Editing a minibinder against 5-formyltetrahydrofolate cyclo-ligase

The target, 5-formyltetrahydrofolate cyclo-ligase from Ligilactobacillus: MSMNKKEFRKNQIQKLQKLSKTWEKKLDELNLYKELFKTTEWEKADNVAITLSEDFELDTFPIISTAQQQNKKVLVPKTFPNRMMEFVELTPDVKIVRTKFGVLEPESENYVNKENIDLIIVPGLAFAENGARLGFGGGFYDKYLSDYRGNKVALVDRSRYFQEPQWDVDSFDIYITNQIRI

The starting binder, 71 residues long: MTTKEKFEKLDEKDQKKFLKLLSKLGSYLPNPDLSEEDLVDIVEFAAKEAKDKKEIIKLFKEVYKELKKKK

Modelled complex:
Amino acid sequence: MSMNKKEFRKNQIQKLQKLSKTWEKKLDELNLYKELFKTTEWEKADNVAITLSEDFELDTFPIISTAQQQNKKVLVPKTFPNRMMEFVELTPDVKIVRTKFGVLEPESENYVNKENIDLIIVPGLAFAENGARLGFGGGFYDKYLSDYRGNKVALVDRSRYFQEPQWDVDSFDIYITNQIRI
Amino acid sequence: MTTKEKFEKLDEKDQKKFLKLLSKLGSYLPNPDLSEEDLVDIVEFAAKEAKDKKEIIKLFKEVYKELKKKK
Repeated sequence: MSMNKKEFRKNQIQKLQKLSKTWEKKLDELNLYKELFKTTEWEKADNVAITLSEDFELDTFPIISTAQQQNKKVLVPKTFPNRMMEFVELTPDVKIVRTKFGVLEPESENYVNKENIDLIIVPGLAFAENGARLGFGGGFYDKYLSDYRGNKVALVDRSRYFQEPQWDVDSFDIYITNQIRI
Repeated sequence: MTTKEKFEKLDEKDQKKFLKLLSKLGSYLPNPDLSEEDLVDIVEFAAKEAKDKKEIIKLFKEVYKELKKKK
């Protein structure tokens, strides 16, 4: 029933890369955005944490643009050693740079405390019905979310949804039960 | 013919442009006041250099209507 996480991630990434820039992916994304914007969690959130998506990831930029249109604060992640992660506010004067290691990060040190984040849109390669989530392997969100008490949601298209986890779930893995699915 | 089939008849260059236009539509989904004329203006500006500009505009309108019909 389950597969080694590393092997599963490799296979899943190849699948998602194949589906990227397709008609089906874009239509699924549009329907997911539509459903997200109807939720109470979105409507009530003033401070929204979200990733700067790349490549085969779910495209987060329409969500960022919508948050800005609705005068919400958009918070984007910056990573540090030892699986540490902080969020900084994305404003017009914040530069987004590509680090030496190829990751897009904000050039800002205006960190926002975890307690002030109303909604976190959680990324992932795969999600199961019971809430199990497979991340990109670094454990950043698993560590960050371990003591986060606000709202968290995942947008789960058909290519990332599994009825049961098809990967080995560890005791440290964060579960995301609030999933928007189409 | 479905909207997907019409999309597939566009050449590869116009298909890429159309997918980018669909991404932009994501930012307009919560705006209840956006008219079809507003959408046409957005598409015409973005599709200015497209080989099949008129067909891109028609297809975009069809997709927009389909998205509004889904529950």

The site is mostly helical. Target W23, L27, L30, Y33 and F37 offer a nonpolar surface, interspersed with charged E24, K26 and K34, while another stretch supplies P62, S65, T66 and Q69. All structures here are computed, and every effect on binding is a judgment drawn from a model's rating of the interface, not from measurement.

Each step edits the binder and is compared with the reference, the best design so far. Edits carry forward only when their design becomes the reference.

What happens when G26Y and S27H put rings on helix 2 of the starting binder? The result is a far poorer predicted binder. G26 lies lightly against target L30, Y33, F37, P62 and T66, and S27 hydrogen-bonds to target S65 and Q69. The variant cannot be placed reliably, perhaps because tyrosine has no room where glycine allows a close approach.

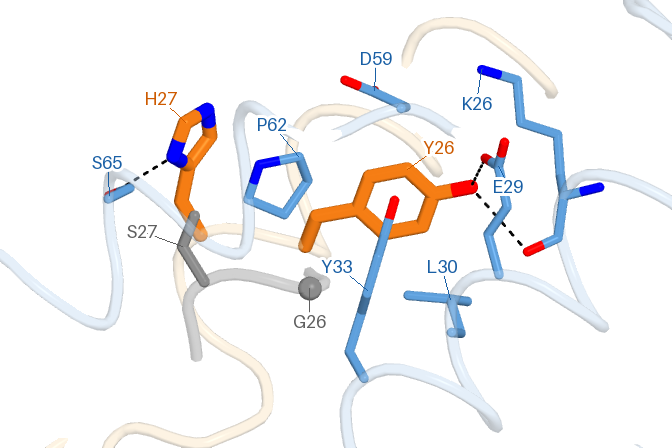
G26Y and S27H, with old side chains gray, new ones orange and target residues, including L30, Y33 and S65, blue. Here and below, any dashes link polar atoms that lie close in one sampled model; a bond that most other predictions lack is treated as absent in the text.

How do K17L, F18I and S23N, all in helix 2, fare? They are predicted to be damaging. Position 17 stays off the interface, I18 keeps the contact with target W23, and N23 retains serine's hydrogen bond to target K26 while adding D59 and P62. Other contacts appear too, but binder L19 loses target T22 and binder S27 loses its backbone bond to target Q69. These mixed changes do not clearly explain the decline.

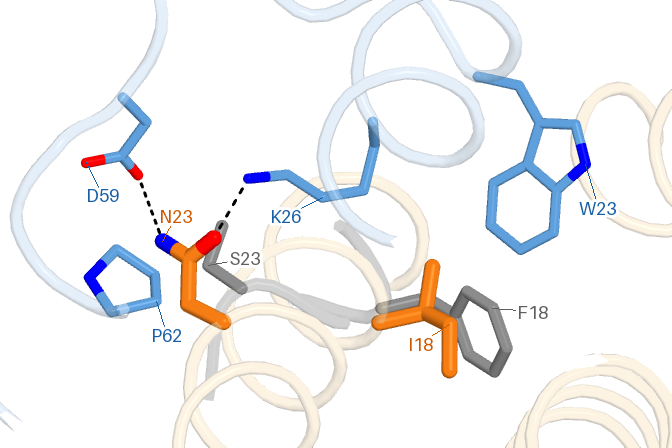
S23N and F18I beside target W23, K26, D59 and P62.

What about G26M and S27N, with L29K in the following loop? This is expected to be a much weaker binder. L29 normally rests on target L30, Y33 and K34, but the variant has no dependable bound arrangement. Crowding at binder position 26 could again be responsible, as could a charge in place of leucine.

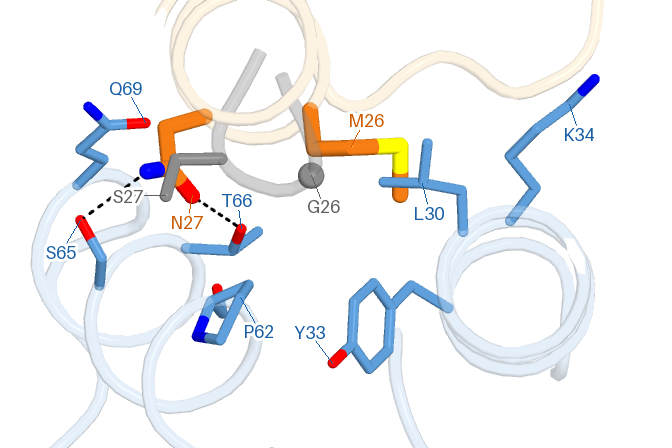
G26M and S27N near target L30, Y33, S65 and Q69.

What follows from L22M in helix 2 and K70Q near the C terminus? The design is a better predicted binder and becomes the reference. L22 touches target W23 and L30; M22 keeps both and also reaches target K26 and L27. Position 70 retains its backbone hydrogen bond to target K34. Flexible, unbranched methionine plausibly fits this surface better, although the edits are not tested separately.

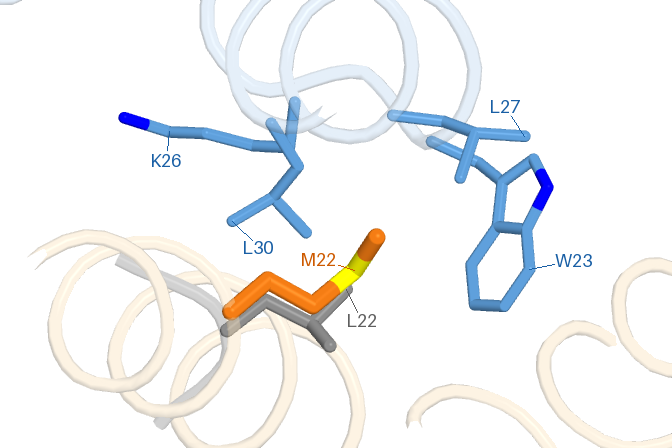
L22M among target W23, K26, L27 and L30.

Suppose the same positions receive M22I and Q70R? A weaker binder is expected. I22 touches target K26 and L30 but gives up W23 and L27, while R70 adds a hydrogen bond to target N31. Isoleucine's shorter, branched side chain probably costs more than that bond returns.

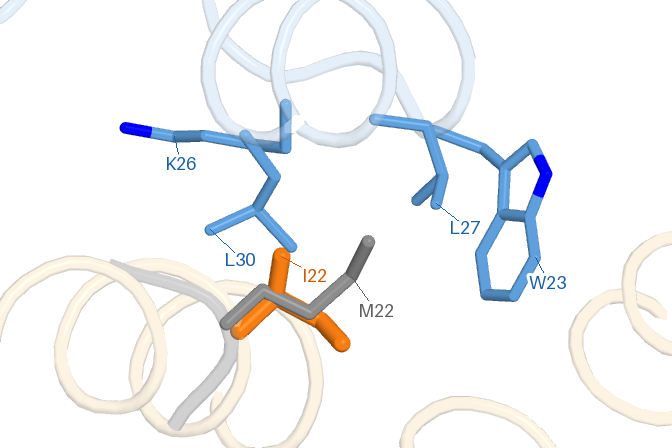
M22I with target W23, K26, L27 and L30.

Where do L19I, in helix 2, and Q70I lead? They are predicted to be severely damaging. L19 spans target K21, T22 and K26, whereas I19 reaches only K26, and I70 makes no lasting contact. Moving the branch closer to the backbone may withdraw position 19 from the target's loop, though either edit could contribute.

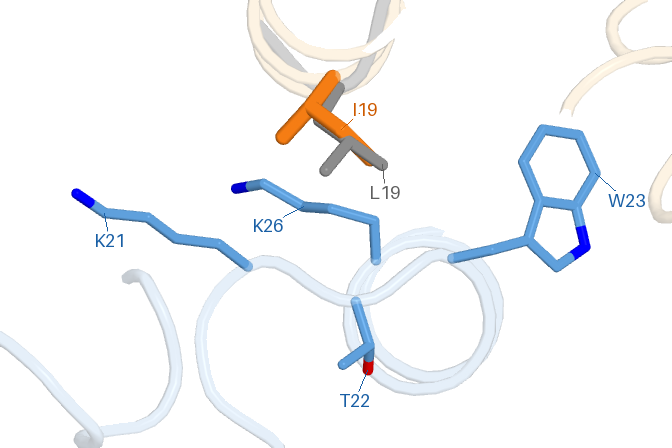
L19I beside target K21, T22, W23 and K26.

What is the effect of K4I in helix 1, together with F18M and M22F? The design is a much poorer predicted binder, with no trustworthy placement. All three original residues touch target W23, and K4 also forms a salt bridge with target E24. Isoleucine cannot supply that charge, and a rigid ring at binder position 22 may not fit where methionine does.

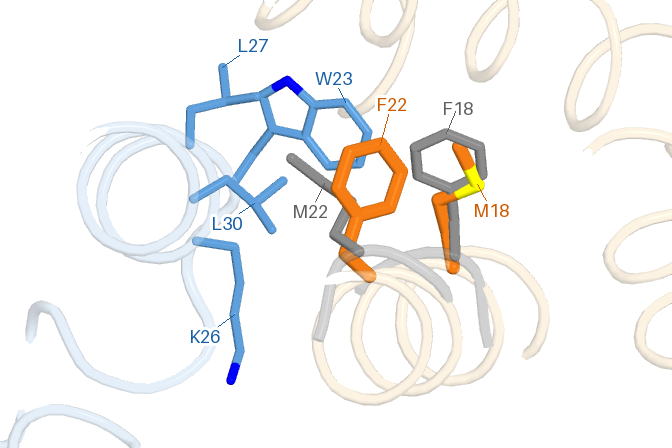
M22F and F18M near target W23, K26, L27 and L30.

How does the binder respond to T3S in helix 1, P30I in the loop and L67M in helix 4? The combination is predicted to be advantageous and becomes the reference. S3 still touches target W23, and I30, like proline, lies against target F37 and T66. M67 keeps leucine's contact with target L30 and backbone bond to K34, and now also packs against target N31 and K34. Methionine's reach may help, but the credit belongs to the set.

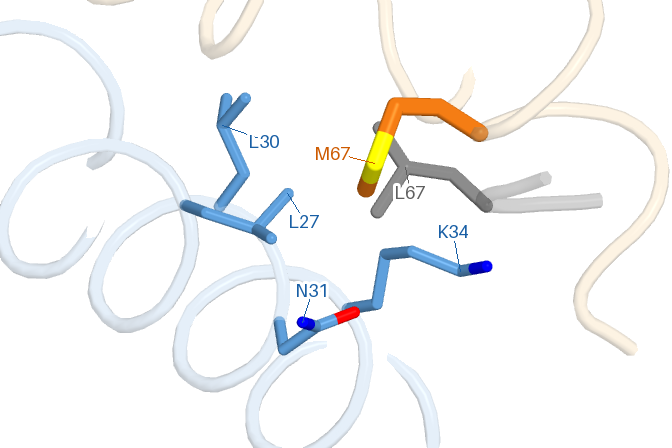
L67M alongside target L27, L30, N31 and K34.

What if M22L restores leucine, accompanied by S23T and, in helix 4, E55Q? This is expected to be a far weaker binder. L22 retains only target K26, losing W23, L27 and L30, and binder L25 also parts from target L30. T23 preserves the hydrogen bond to target K26, and position 55 remains outside the interface. Lost nonpolar packing is the likeliest cause.

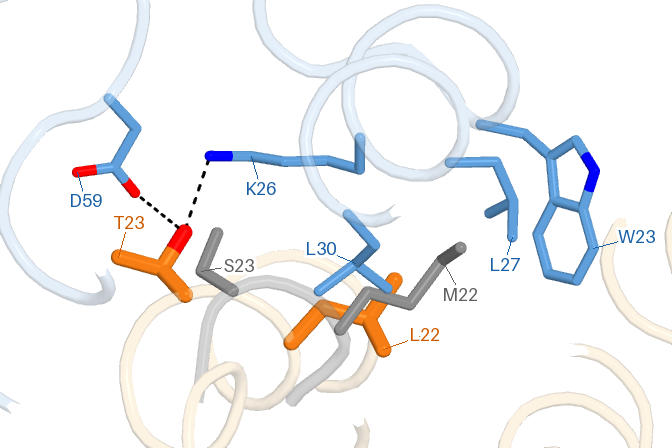
M22L and S23T with target W23, K26, L27, L30 and D59.

And if M22L is paired with K24V in helix 2? The design is a poorer predicted binder. L22 holds target K26 and L30 but misses W23 and L27, and neither residue at binder position 24 engages the target steadily. Binder Y28 gains target Q69, while binder S27 loses its bond to target S65. Leucine's shorter reach again seems to matter.

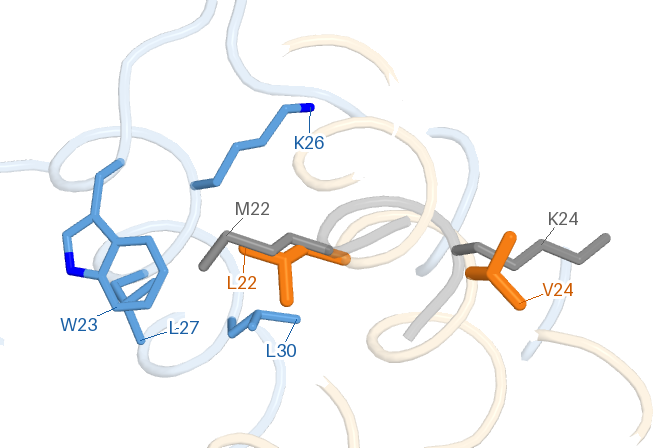
M22L and K24V with target W23, K26, L27 and L30.

What does M22L do alongside I57V in helix 4? The pair is predicted to be very damaging. L22 meets only target K26, binder S23 loses its bond to that lysine, and binder L25 leaves target L30. New contacts from binder S27 and I30 apparently do not compensate. Position 57 has no stable target contact before or after, so any effect there is presumably indirect.

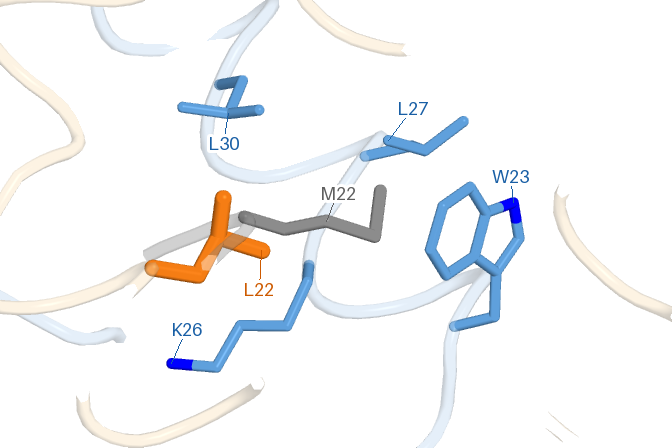
M22L beside target W23, K26, L27 and L30.

How do F7I in helix 1 and F18Y and L25H in helix 2 turn out? A much weaker binder is expected, and its position on the target is uncertain. In the reference, both phenylalanines press against target W23 and L25 covers target L30. Removing a ring and adding polar groups probably suits these greasy side chains poorly.

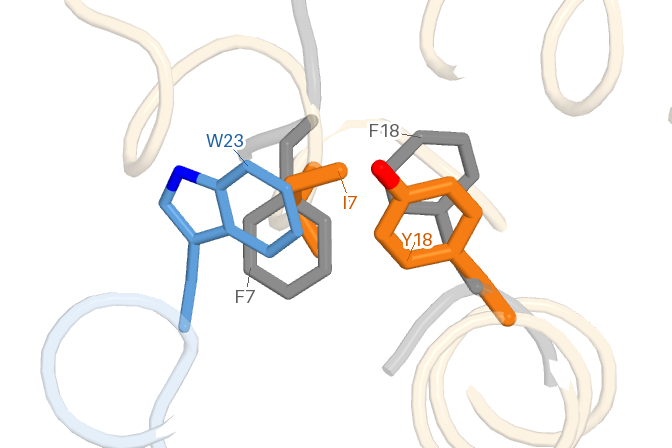
F7I and F18Y around target W23.

What comes of F7E, F18L and I30V? The design is a far poorer predicted binder, without a reliable docking arrangement. Both phenylalanine rings beside target W23 are gone, one replaced by a charge, and valine offers less surface than isoleucine to target F37 and T66. Disrupting the tryptophan's nonpolar surroundings is a reasonable explanation, though it is not isolated.

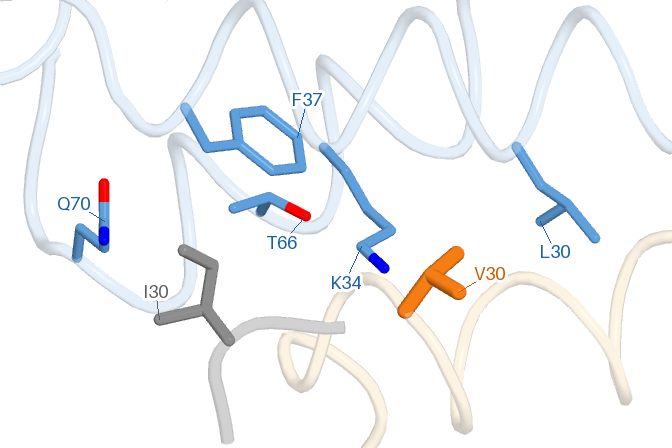
I30V, overlaid on the reference's pose, near target L30, K34, F37 and T66.

What do K4Y and M22P produce? They are predicted to be highly damaging, and no convincing complex emerges. Tyrosine cannot replace the salt bridge to target E24. Proline lacks methionine's reach across target W23, K26, L27 and L30, and may also distort helix 2 because it cannot donate a backbone hydrogen bond.

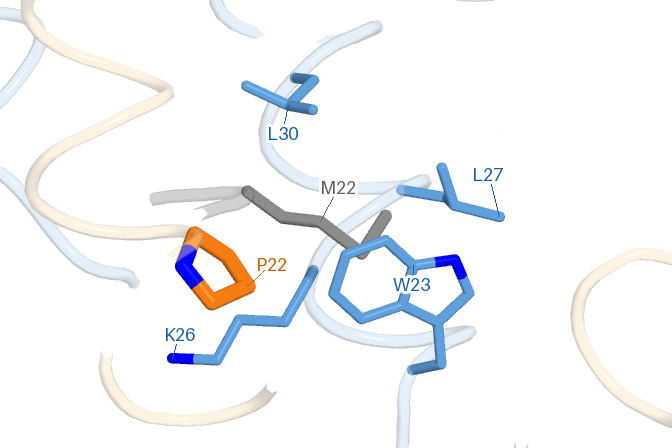
M22P near target W23, K26, L27 and L30.

How do S3I, L29D and Q70W compare with the reference? They make a much poorer predicted binder, whose contacts cannot be assigned. Beforehand, S3 touches target W23, L29 lies on target Y33 and K34, and Q70 only grazes target N31 and K34. Despite the nearby lysine, short, charged aspartate may be a poor substitute for leucine's packing; the bulkier residues could also interfere.

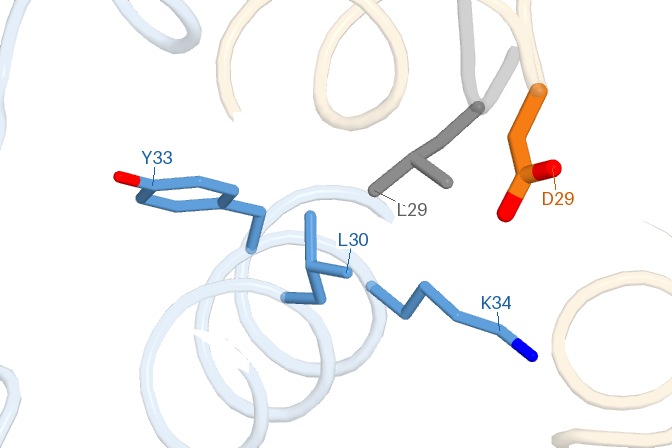
L29D beside target L30, Y33 and K34.

What results from S3L, K4I and L29N? The variant is expected to be a far weaker binder and has no settled placement. K4I removes the charge that pairs with target E24, and L29N puts a polar group where leucine meets target Y33 and K34. Either could matter, as could extra bulk at binder position 3 beside target W23.

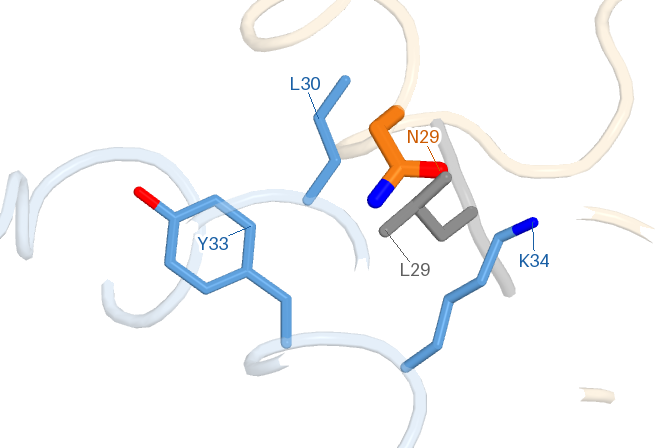
L29N beside target L30, Y33 and K34.

The best design overall carries T3S, L22M, P30I, L67M and K70Q. It is a far better predicted binder than the start, with a confidently modelled interface.

Its sequence: MTSKEKFEKLDEKDQKKFLKLMSKLGSYLINPDLSEEDLVDIVEFAAKEAKDKKEIIKLFKEVYKEMKKQK

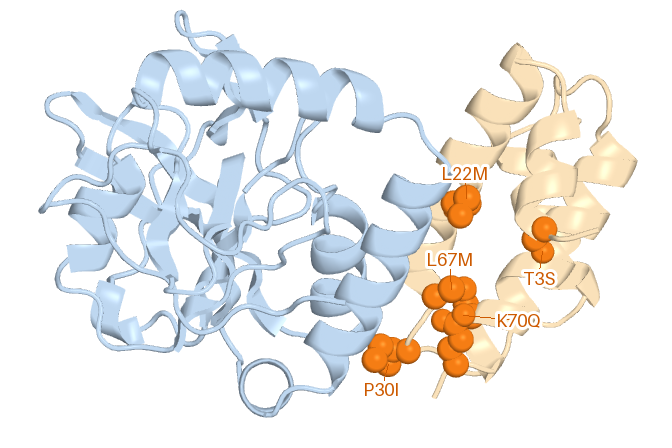
The whole final complex, with the target pale blue, the binder pale orange and side chains that differ from the start as orange spheres.

The predictions favor a binder that surrounds target W23 and L30 with nonpolar side chains. Binder F7, F18 and V63 meet the tryptophan, L25 and M67 meet the leucine, and M22 spans both. Every design that replaces M22 fares worse, though always with other edits present. Further out, the favored binder has L19 against target K21, T22 and K26, and nonpolar L29 and I30 against target Y33 and F37, respectively.

Polar contacts complete the preferred interface: a positive side chain at binder position 4 for target E24, and small hydrogen-bonding residues at 23 and 27 for target K26, S65 and Q69. On the evidence of combined edits, the predictions argue against bulk at binder positions 3 and 26, branched or cyclic residues at 22, polar residues at 25 and 29, and the loss of K4 or either phenylalanine beside target W23.